Designing a minibinder against a Pedobacter sigma-70 factor

A tryptophan stands out on one helix of the target, an RNA polymerase sigma-70 factor from Pedobacter, amid aliphatic side chains and several glutamates. The starting binder has 65 residues in three helices. All structures and binding outcomes here are computed rather than measured.

Target sequence: MELFTDDRHAAQELKDGNVEALGYFYRLYERQLYHFLYAYCRDQDLAEEMIQCTFIKVWEKRTHLDLSKSAKNWIYTMAKNLLIDSLRQTKRQEKIWSLHPVIPEQDDSTHNQIIYADYQRMISSVLMKLPKRNQEVFDLSRGQQFSNKEIADQLNISIKAVEKHLTKTLRFLRGVLKNEQLLVFLILLNL

Starting binder: MSVIEKLRSFVKELKREVKNPRIRERLQRLYKMIDEIKDREASEEVIEFLLSLVRRLLKSIRRRR

Computed backbone of the complex, before any changes:
């Protein structure tokens, strides 16, 4: 796999269909793009939606990338346009909503909560098989959202030791969880 | 089964469970993207990218009623 060190090389590879280049641009620009979008719309959920839509569309439209111009600017322009289109659609939906009251199209959040609770119980039972120190570090990190520095201070160990414990825990879980359970575990733990 | 194939299966199942049409459309586009790249050897960076997109979708599902 190639390591990308500049946008021009990565843009060429993205245009040529190298998915690693998409990962590069996502890692490099996702956070700052989120803040840009959030500053404009002040809606966390919408800004997160636009990030997803942007990078999917970047992949879909990768062959249209103009290598003589900034890929960063192209991605930002795409994100801005998607946000503007979404805000216009939301404005129209709110107007229709006020004129024709309907039950909102809401996901069945109770059903989704039951699904997540079942996965959380399963993940908890697997985590109990780990050594106690790994469980402590894991719970502080993912359960209570402490930084590695805060965990190190609380447990009186080095930050590097915290990182090693977390790496071992993740490696153990990858070895034990062999299907969509691993994916749910990774997703829930980062939430 | 590769991590990407597992991600594809998870997104497919999630699409089956979600009724909100806006979220279903996002799931469908994410599914198509994952399906297009499923047979490629993927770095940890690509896997983390895909996981991040799925996480954003799950947050949206929990927040929208």
């Amino acid at each position: 796999m190639e390591l990308f060190t500049d946008d021009r090389h990565a843009a060429q590879e993205l245009k040529d269909g190298n998915v690693e280049a998409l990962g590069y641009f996502y890692r490099l620009y996702e956070r700052q793009l989120y803040h840009f979008l959030y500053a404009y719309c002040r809606d966390q959920d919408l800004a997160e939606e636009m990030i997803q839509c942007t990078f999917i569309k970047v992949w879909e439209k990768r062959t249209h990338l103009d290598l003589s111009k900034s890929a960063k600017n192209w991605i930002y322009t795409m994100a801005k346009n998607l946000l503007i289109d979404s805000l216009r659609q939301t404005k129209r939906q709110e107007k229709i909503w006020s004129l024709h009251p309907v039950i909102p199209e809401q996901d069945d959040s109770t059903h989704n909560q039951i699904i997540y609770a079942d996965y959380q119980r399963m993940i908890s039972s697997v985590l109990m098989k780990l050594p106690k120190r790994n469980q402590e570090v894991f719970d502080l990190s993912r359960g209570q959202q402490f930084s590695n520095k805060e965990i190190a201070d609380q447990l009186n160990i080095s930050i590097k030791a915290v990182e090693k414990h977390l790496t071992k825990t993740l490696r153990f879980l990858r070895g034990v969880l062999k299907n969509e359970q691993l994916l749910v575990f990774l997703i829930l733990l980062n939430l | 089964m590769s991590v990407i194939e597992k991600l594809r299966s998870f997104v497919k199942e999630l699409k089956r469970e979600v009724k909100n049409p806006r979220i279903r459309e996002r799931l469908q586009r994410l599914y198509k993207m994952i399906d297009e790249i499923k047979d490629r050897e993927a770095s940890e960076e690509v896997i983390e990218f895909l996981l991040s997109l799925v996480r954003r979708l799950l947050k949206s599902i929990r927040r929208r009623r």

Each variant edits the baseline, the best binder so far, and is compared with it.

1. Binding with V46I is predicted to worsen. In the binder's third helix, isoleucine rests on the target's Val19 and Glu20 just as valine does. The contacts, which include gains elsewhere, do not explain the loss. The baseline stays.

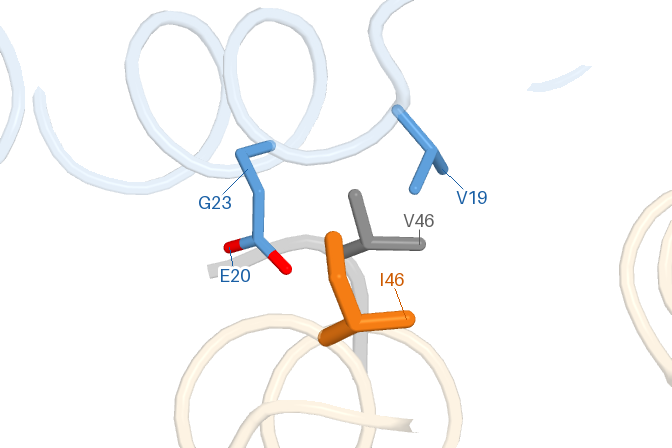
V46I beside target Val19, Glu20 and Gly23, with the old side chain gray, the new one orange and target residues blue. Each close-up shows one of several predicted models, with close polar atoms joined by dashes; the text counts only contacts that most of the models share.

2. With R26Q/I34A/R56I/R64Y in place, predicted binding is about the same. Binder position 26 trades the target's Glu49 and Gln52 for Cys53, while position 56 exchanges its bonds to target Tyr26 and Glu30 for packing against Glu48 and Gln52. Tyr64 loses a salt bridge, and position 34 stays off the interface. The shifted pose may compensate for the missing arginines. The edits are dropped.

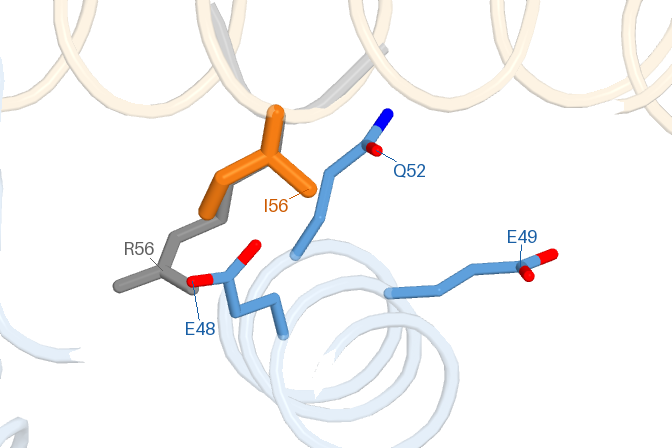
R56I near target Glu48, Glu49 and Gln52, with the old binder laid onto the new pose.

3. On this prediction, S60M makes binding weaker. Ser60, in the binder's third helix, only grazes target Asp45, whereas methionine reaches Glu49. The pose shifts, and binder Arg26 swaps its hydrogen bond to target Gln52 for a salt bridge with Glu49. The added bulk may fit poorly in this setting, and the baseline stays.

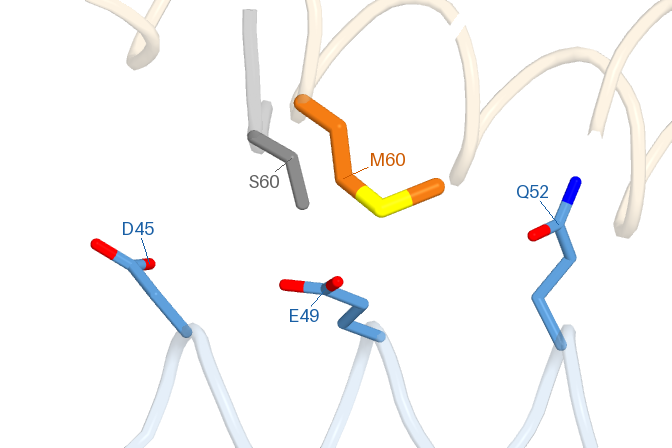
S60M with target Asp45, Glu49 and Gln52.

4. The V18I/E36L variant is predicted to bind far worse, and no reliable pose emerges. Binder Val18 is a loop residue without steady contact, but Glu36, in the second helix, hydrogen-bonds to target Trp59 and pairs with Arg62. Leucine can do neither, a plausible cause, though the edits are not separated. Both are discarded.

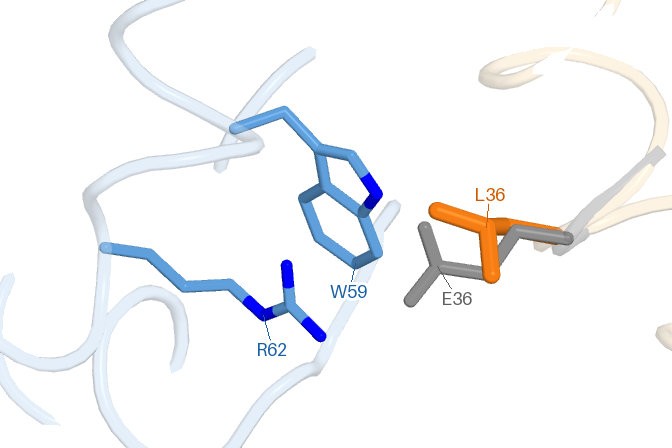
E36L near target Trp59 and Arg62, with the variant laid onto the earlier pose.

5. Binding with V18A is expected to hold. Neither side chain at this binder loop position touches the target steadily, which fits the lack of change. Val18 is retained.

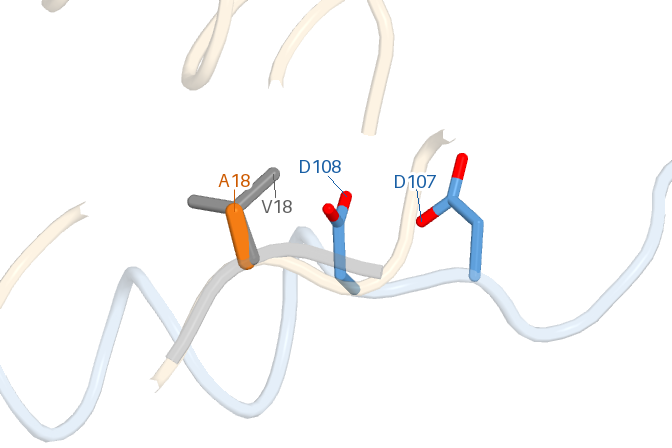
V18A with target Asp107 and Asp108.

6. With S43T in place, the modelled binder does about as well. Just before the third helix, threonine preserves serine's side-chain hydrogen bond to target Glu20 and adds packing on Met1 and Glu20, but loses a backbone hydrogen bond. Either hydroxyl seems adequate, and Ser43 stays.

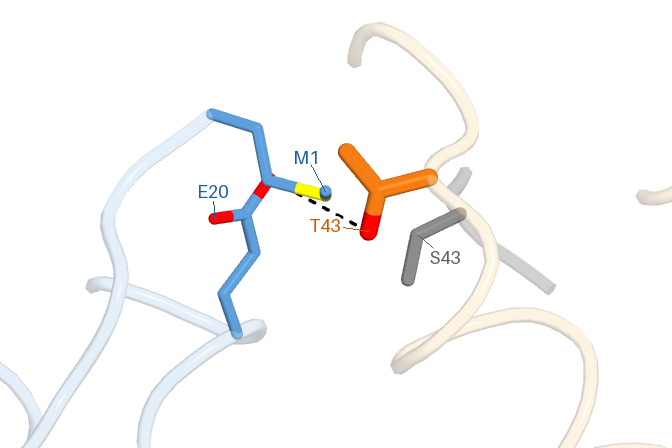
S43T beside target Met1 and Glu20.

7. K19E/R26A/M33F/S43R would make binding far weaker, by this prediction, leaving no dependable pose. Binder Lys19 has no steady partner, but the other edits remove Arg26's hydrogen bond to target Gln52, enlarge the residue against Ile56 and Trp59, and take away the hydroxyl that engages Glu20. Any could contribute, and none is kept.

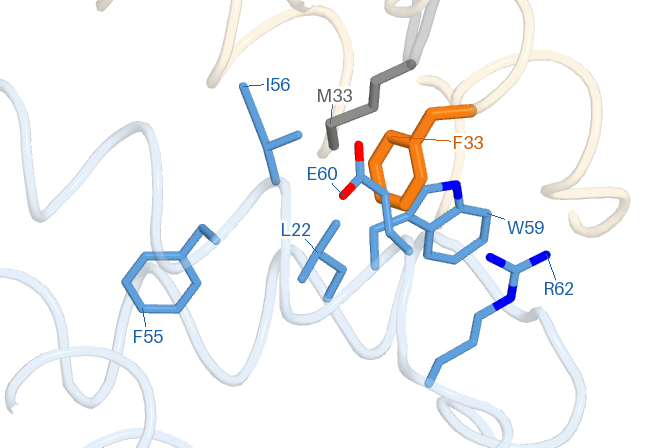
M33F among target Leu22, Phe55, Ile56, Trp59, Glu60 and Arg62, with the variant laid onto the earlier pose.

8. For F10L/F49S, the computed result is much poorer binding, with no trustworthy placement. In the baseline, first-helix Phe10 lies on the target's Leu183, Val184 and Ile187, and third-helix Phe49 on its Leu22, Tyr26 and Phe55. Two nonpolar contacts are altered at once, so the cost cannot be divided between them. The baseline stays.

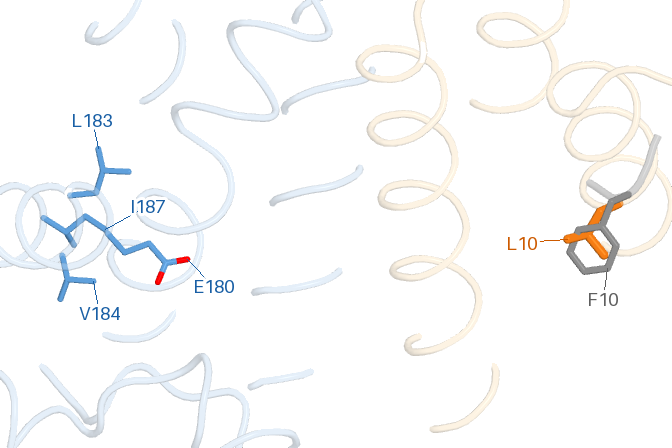
F10L with target Glu180, Leu183, Val184 and Ile187.

9. Predicted binding with R29H/R63E worsens sharply. In the binder's second helix, His29 replaces a salt bridge to target Glu60 with a hydrogen bond and no longer covers Ile56. Near the binder's C-terminus, Glu63 brings negative charge close to target Asp45. Both changes plausibly suit this acidic surface poorly, and both are rejected.

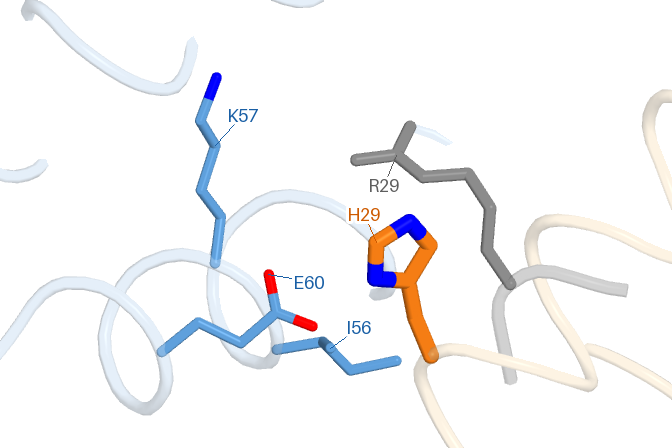
R29H near target Ile56, Lys57 and Glu60.

10. With F10L/V18Y in place, the binder is predicted to bind worse. Of the phenylalanine's target partners, Leu10 keeps only Ile187, and the pose shifts. Binder Tyr18 makes no steady contact, so thinner packing at position 10 is the likelier cause, though it is not isolated. The baseline stays.

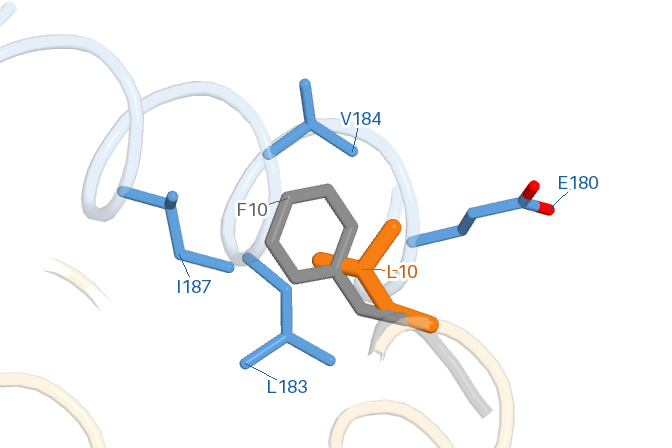
F10L against target Glu180, Leu183, Val184 and Ile187.

11. On this prediction, L7I/K19E/S52K/L57N weakens binding greatly. Binder Ile7 loses target Leu183, and Glu19 remains out of contact. In the third helix, Lys52 gives up a hydrogen bond to target Tyr26 for a salt bridge with Glu30, and Asn57 hydrogen-bonds to Gln52 where leucine packed. The pose shifts, and the new polar bonds apparently fail to repay the losses. The edits are dropped.

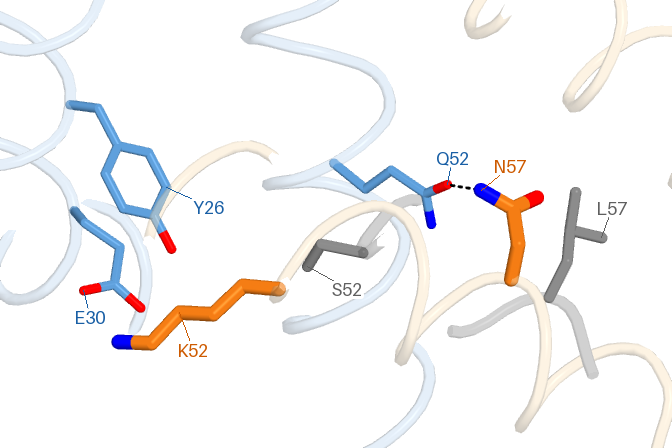
S52K/L57N with target Tyr26, Glu30 and Gln52.

12. The R26H/I37Y variant binds far worse in the model and finds no convincing pose. Both edits lie in the binder's second helix. Histidine may fall short of target Glu49 and Gln52, while tyrosine may crowd Val19 and Trp59, where isoleucine sits. Neither is kept.

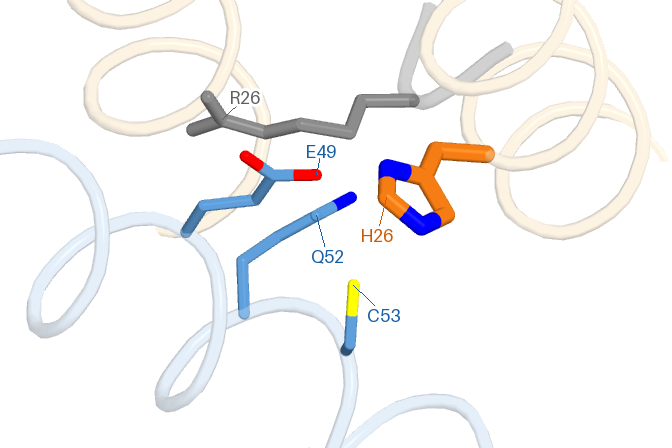
R26H near target Glu49, Gln52 and Cys53.

13. Binding with L30F/R40Q/L53K/S60E is predicted to hold. Binder Phe30 stays on target Ile56, and Lys53 moves there from Tyr26 and Gln52. In the binder's loop, Gln40 leaves target Trp59 but hydrogen-bonds to the Val19 backbone as well as that of Gly17. Binder Glu60 approaches the like-charged target Glu49. Gains and losses may cancel in the shifted pose, and the baseline stays.

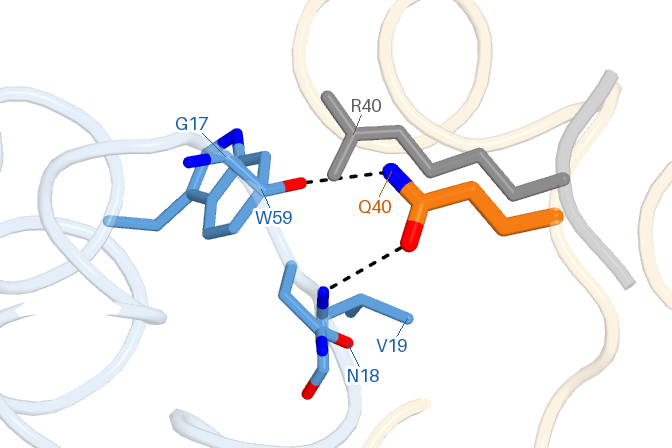
R40Q with target Gly17, Asn18, Val19 and Trp59.

14. With F49A in place, the binder is expected to bind better. Alanine keeps the contact with target Tyr26 while giving up Leu22 and Phe55. Lost packing does not itself explain a gain; perhaps the ring is too bulky for the third helix to settle comfortably. This variant becomes the baseline.

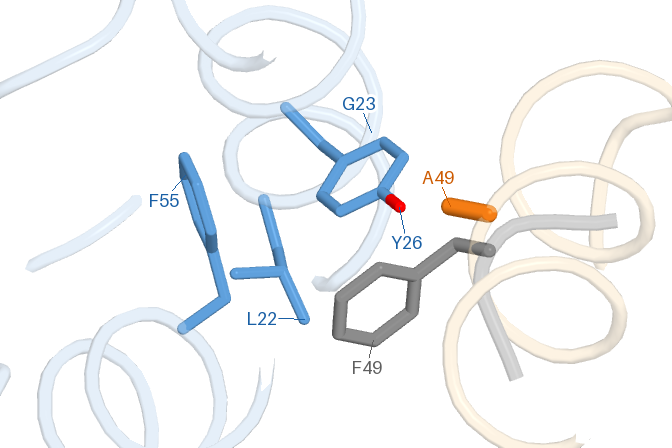
F49A beside target Leu22, Gly23, Tyr26 and Phe55.

15. F10E/R62K would make binding far weaker, on this prediction. Binder Phe10 packs on target Tyr119, Val184 and Ile187 in the current baseline, and Arg62 hydrogen-bonds to Tyr116. Neither replacement holds a steady contact, and binder Lys6 and Leu7 also lose contacts as the pose shifts. A carboxylate probably suits the nonpolar patch badly, although R62K may share the cost. Both edits are discarded.

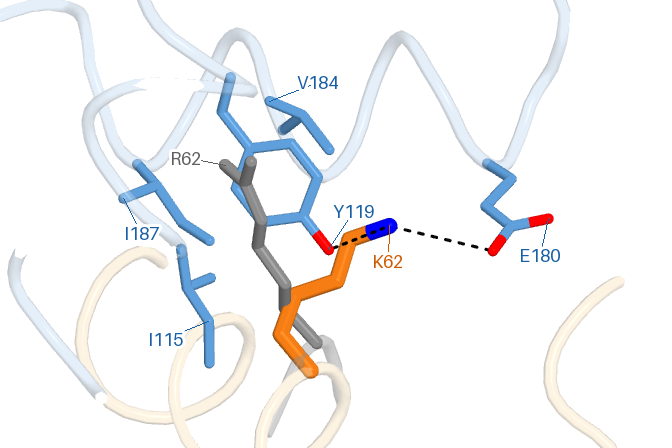
R62K with target Ile115, Tyr119, Glu180, Val184 and Ile187, the old binder laid onto the new pose.

16. The M33L/I37V/R40Q/S60M variant is predicted to bind better. Binder Leu33 and Val37 preserve the packing around target Trp59. Gln40 adds a hydrogen bond to the target's Val19 backbone and removes a positive charge near its Arg62, while Met60 reaches its Glu49. S60M alone was unfavorable in variant 3, so either its effect depends on context or the other edits outweigh it. All four enter the baseline.

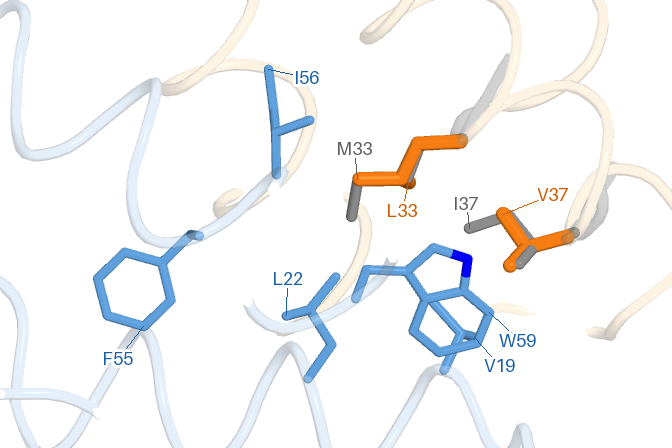
M33L/I37V with target Val19, Leu22, Phe55, Ile56 and Trp59.

17. Binding with E41P/R56T improves in the prediction. Binder Pro41 only brushes target Val19 and Glu20, but may stiffen the loop and removes an acid near Glu20. Thr56 abandons target Tyr26, Glu30 and Ile51, keeping only Gln52. The pose shifts: binder Arg26 and the Leu53 backbone gain hydrogen bonds to target Gln52, while Phe10 leaves Tyr119. Neither edit can be credited alone, and both are carried forward.

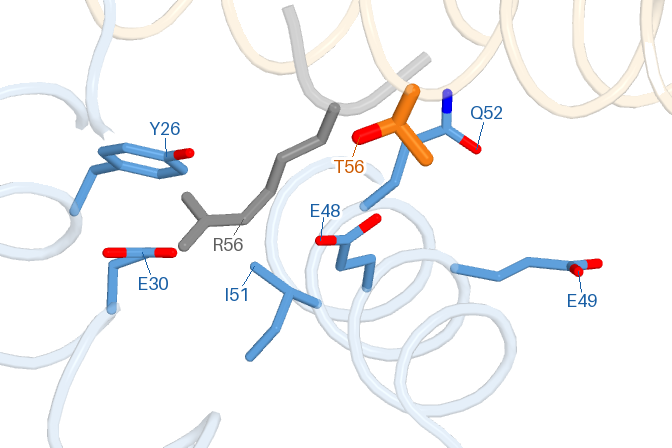
R56T with target Tyr26, Glu30, Glu48, Glu49, Ile51 and Gln52.

The best design overall is F49A/M33L/I37V/R40Q/S60M/E41P/R56T. It is predicted to bind far better than the start, with a confidently modelled interface.

Final binder: MSVIEKLRSFVKELKREVKNPRIRERLQRLYKLIDEVKDQPASEEVIEALLSLVRTLLKMIRRRR

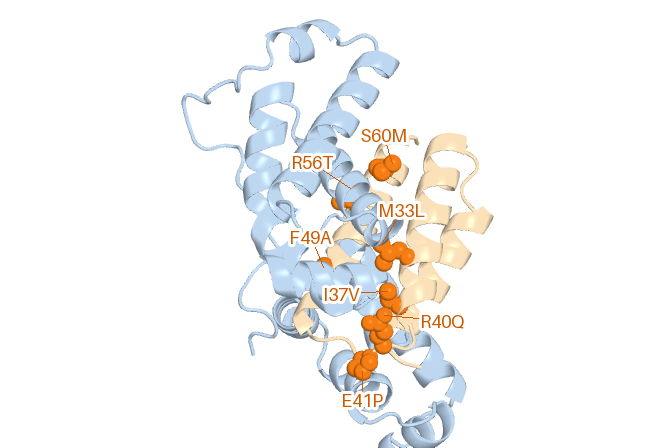
The whole final complex, with the target pale blue, the binder pale orange and side chains that differ from the start as orange spheres.

The predictions favor modest aliphatic side chains at binder positions 30, 33, 37 and 46, covering the target's Val19, Leu22, Ile56 and Trp59. They favor alanine over phenylalanine at binder position 49, against target Tyr26, but retain Phe10 at the nonpolar patch around target Leu183.

Around this core, the favored design uses binder Glu36 for target Trp59 and Arg62, Gln40 for the Gly17 and Val19 backbone, a hydroxyl at position 43 for Glu20, and Ser52 for Tyr26. Binder Arg26, Arg29, Lys59 and Arg63 meet the target's acidic Asp45, Glu48, Glu49 and Glu60, though position 56 does not need its arginine.

The predictions discourage extra bulk at binder position 46. With less certainty, since these edits come in groups, they also discourage aromatic rings at 33 and 37, acids at 10 and 63, and loss of the carboxylate at 36.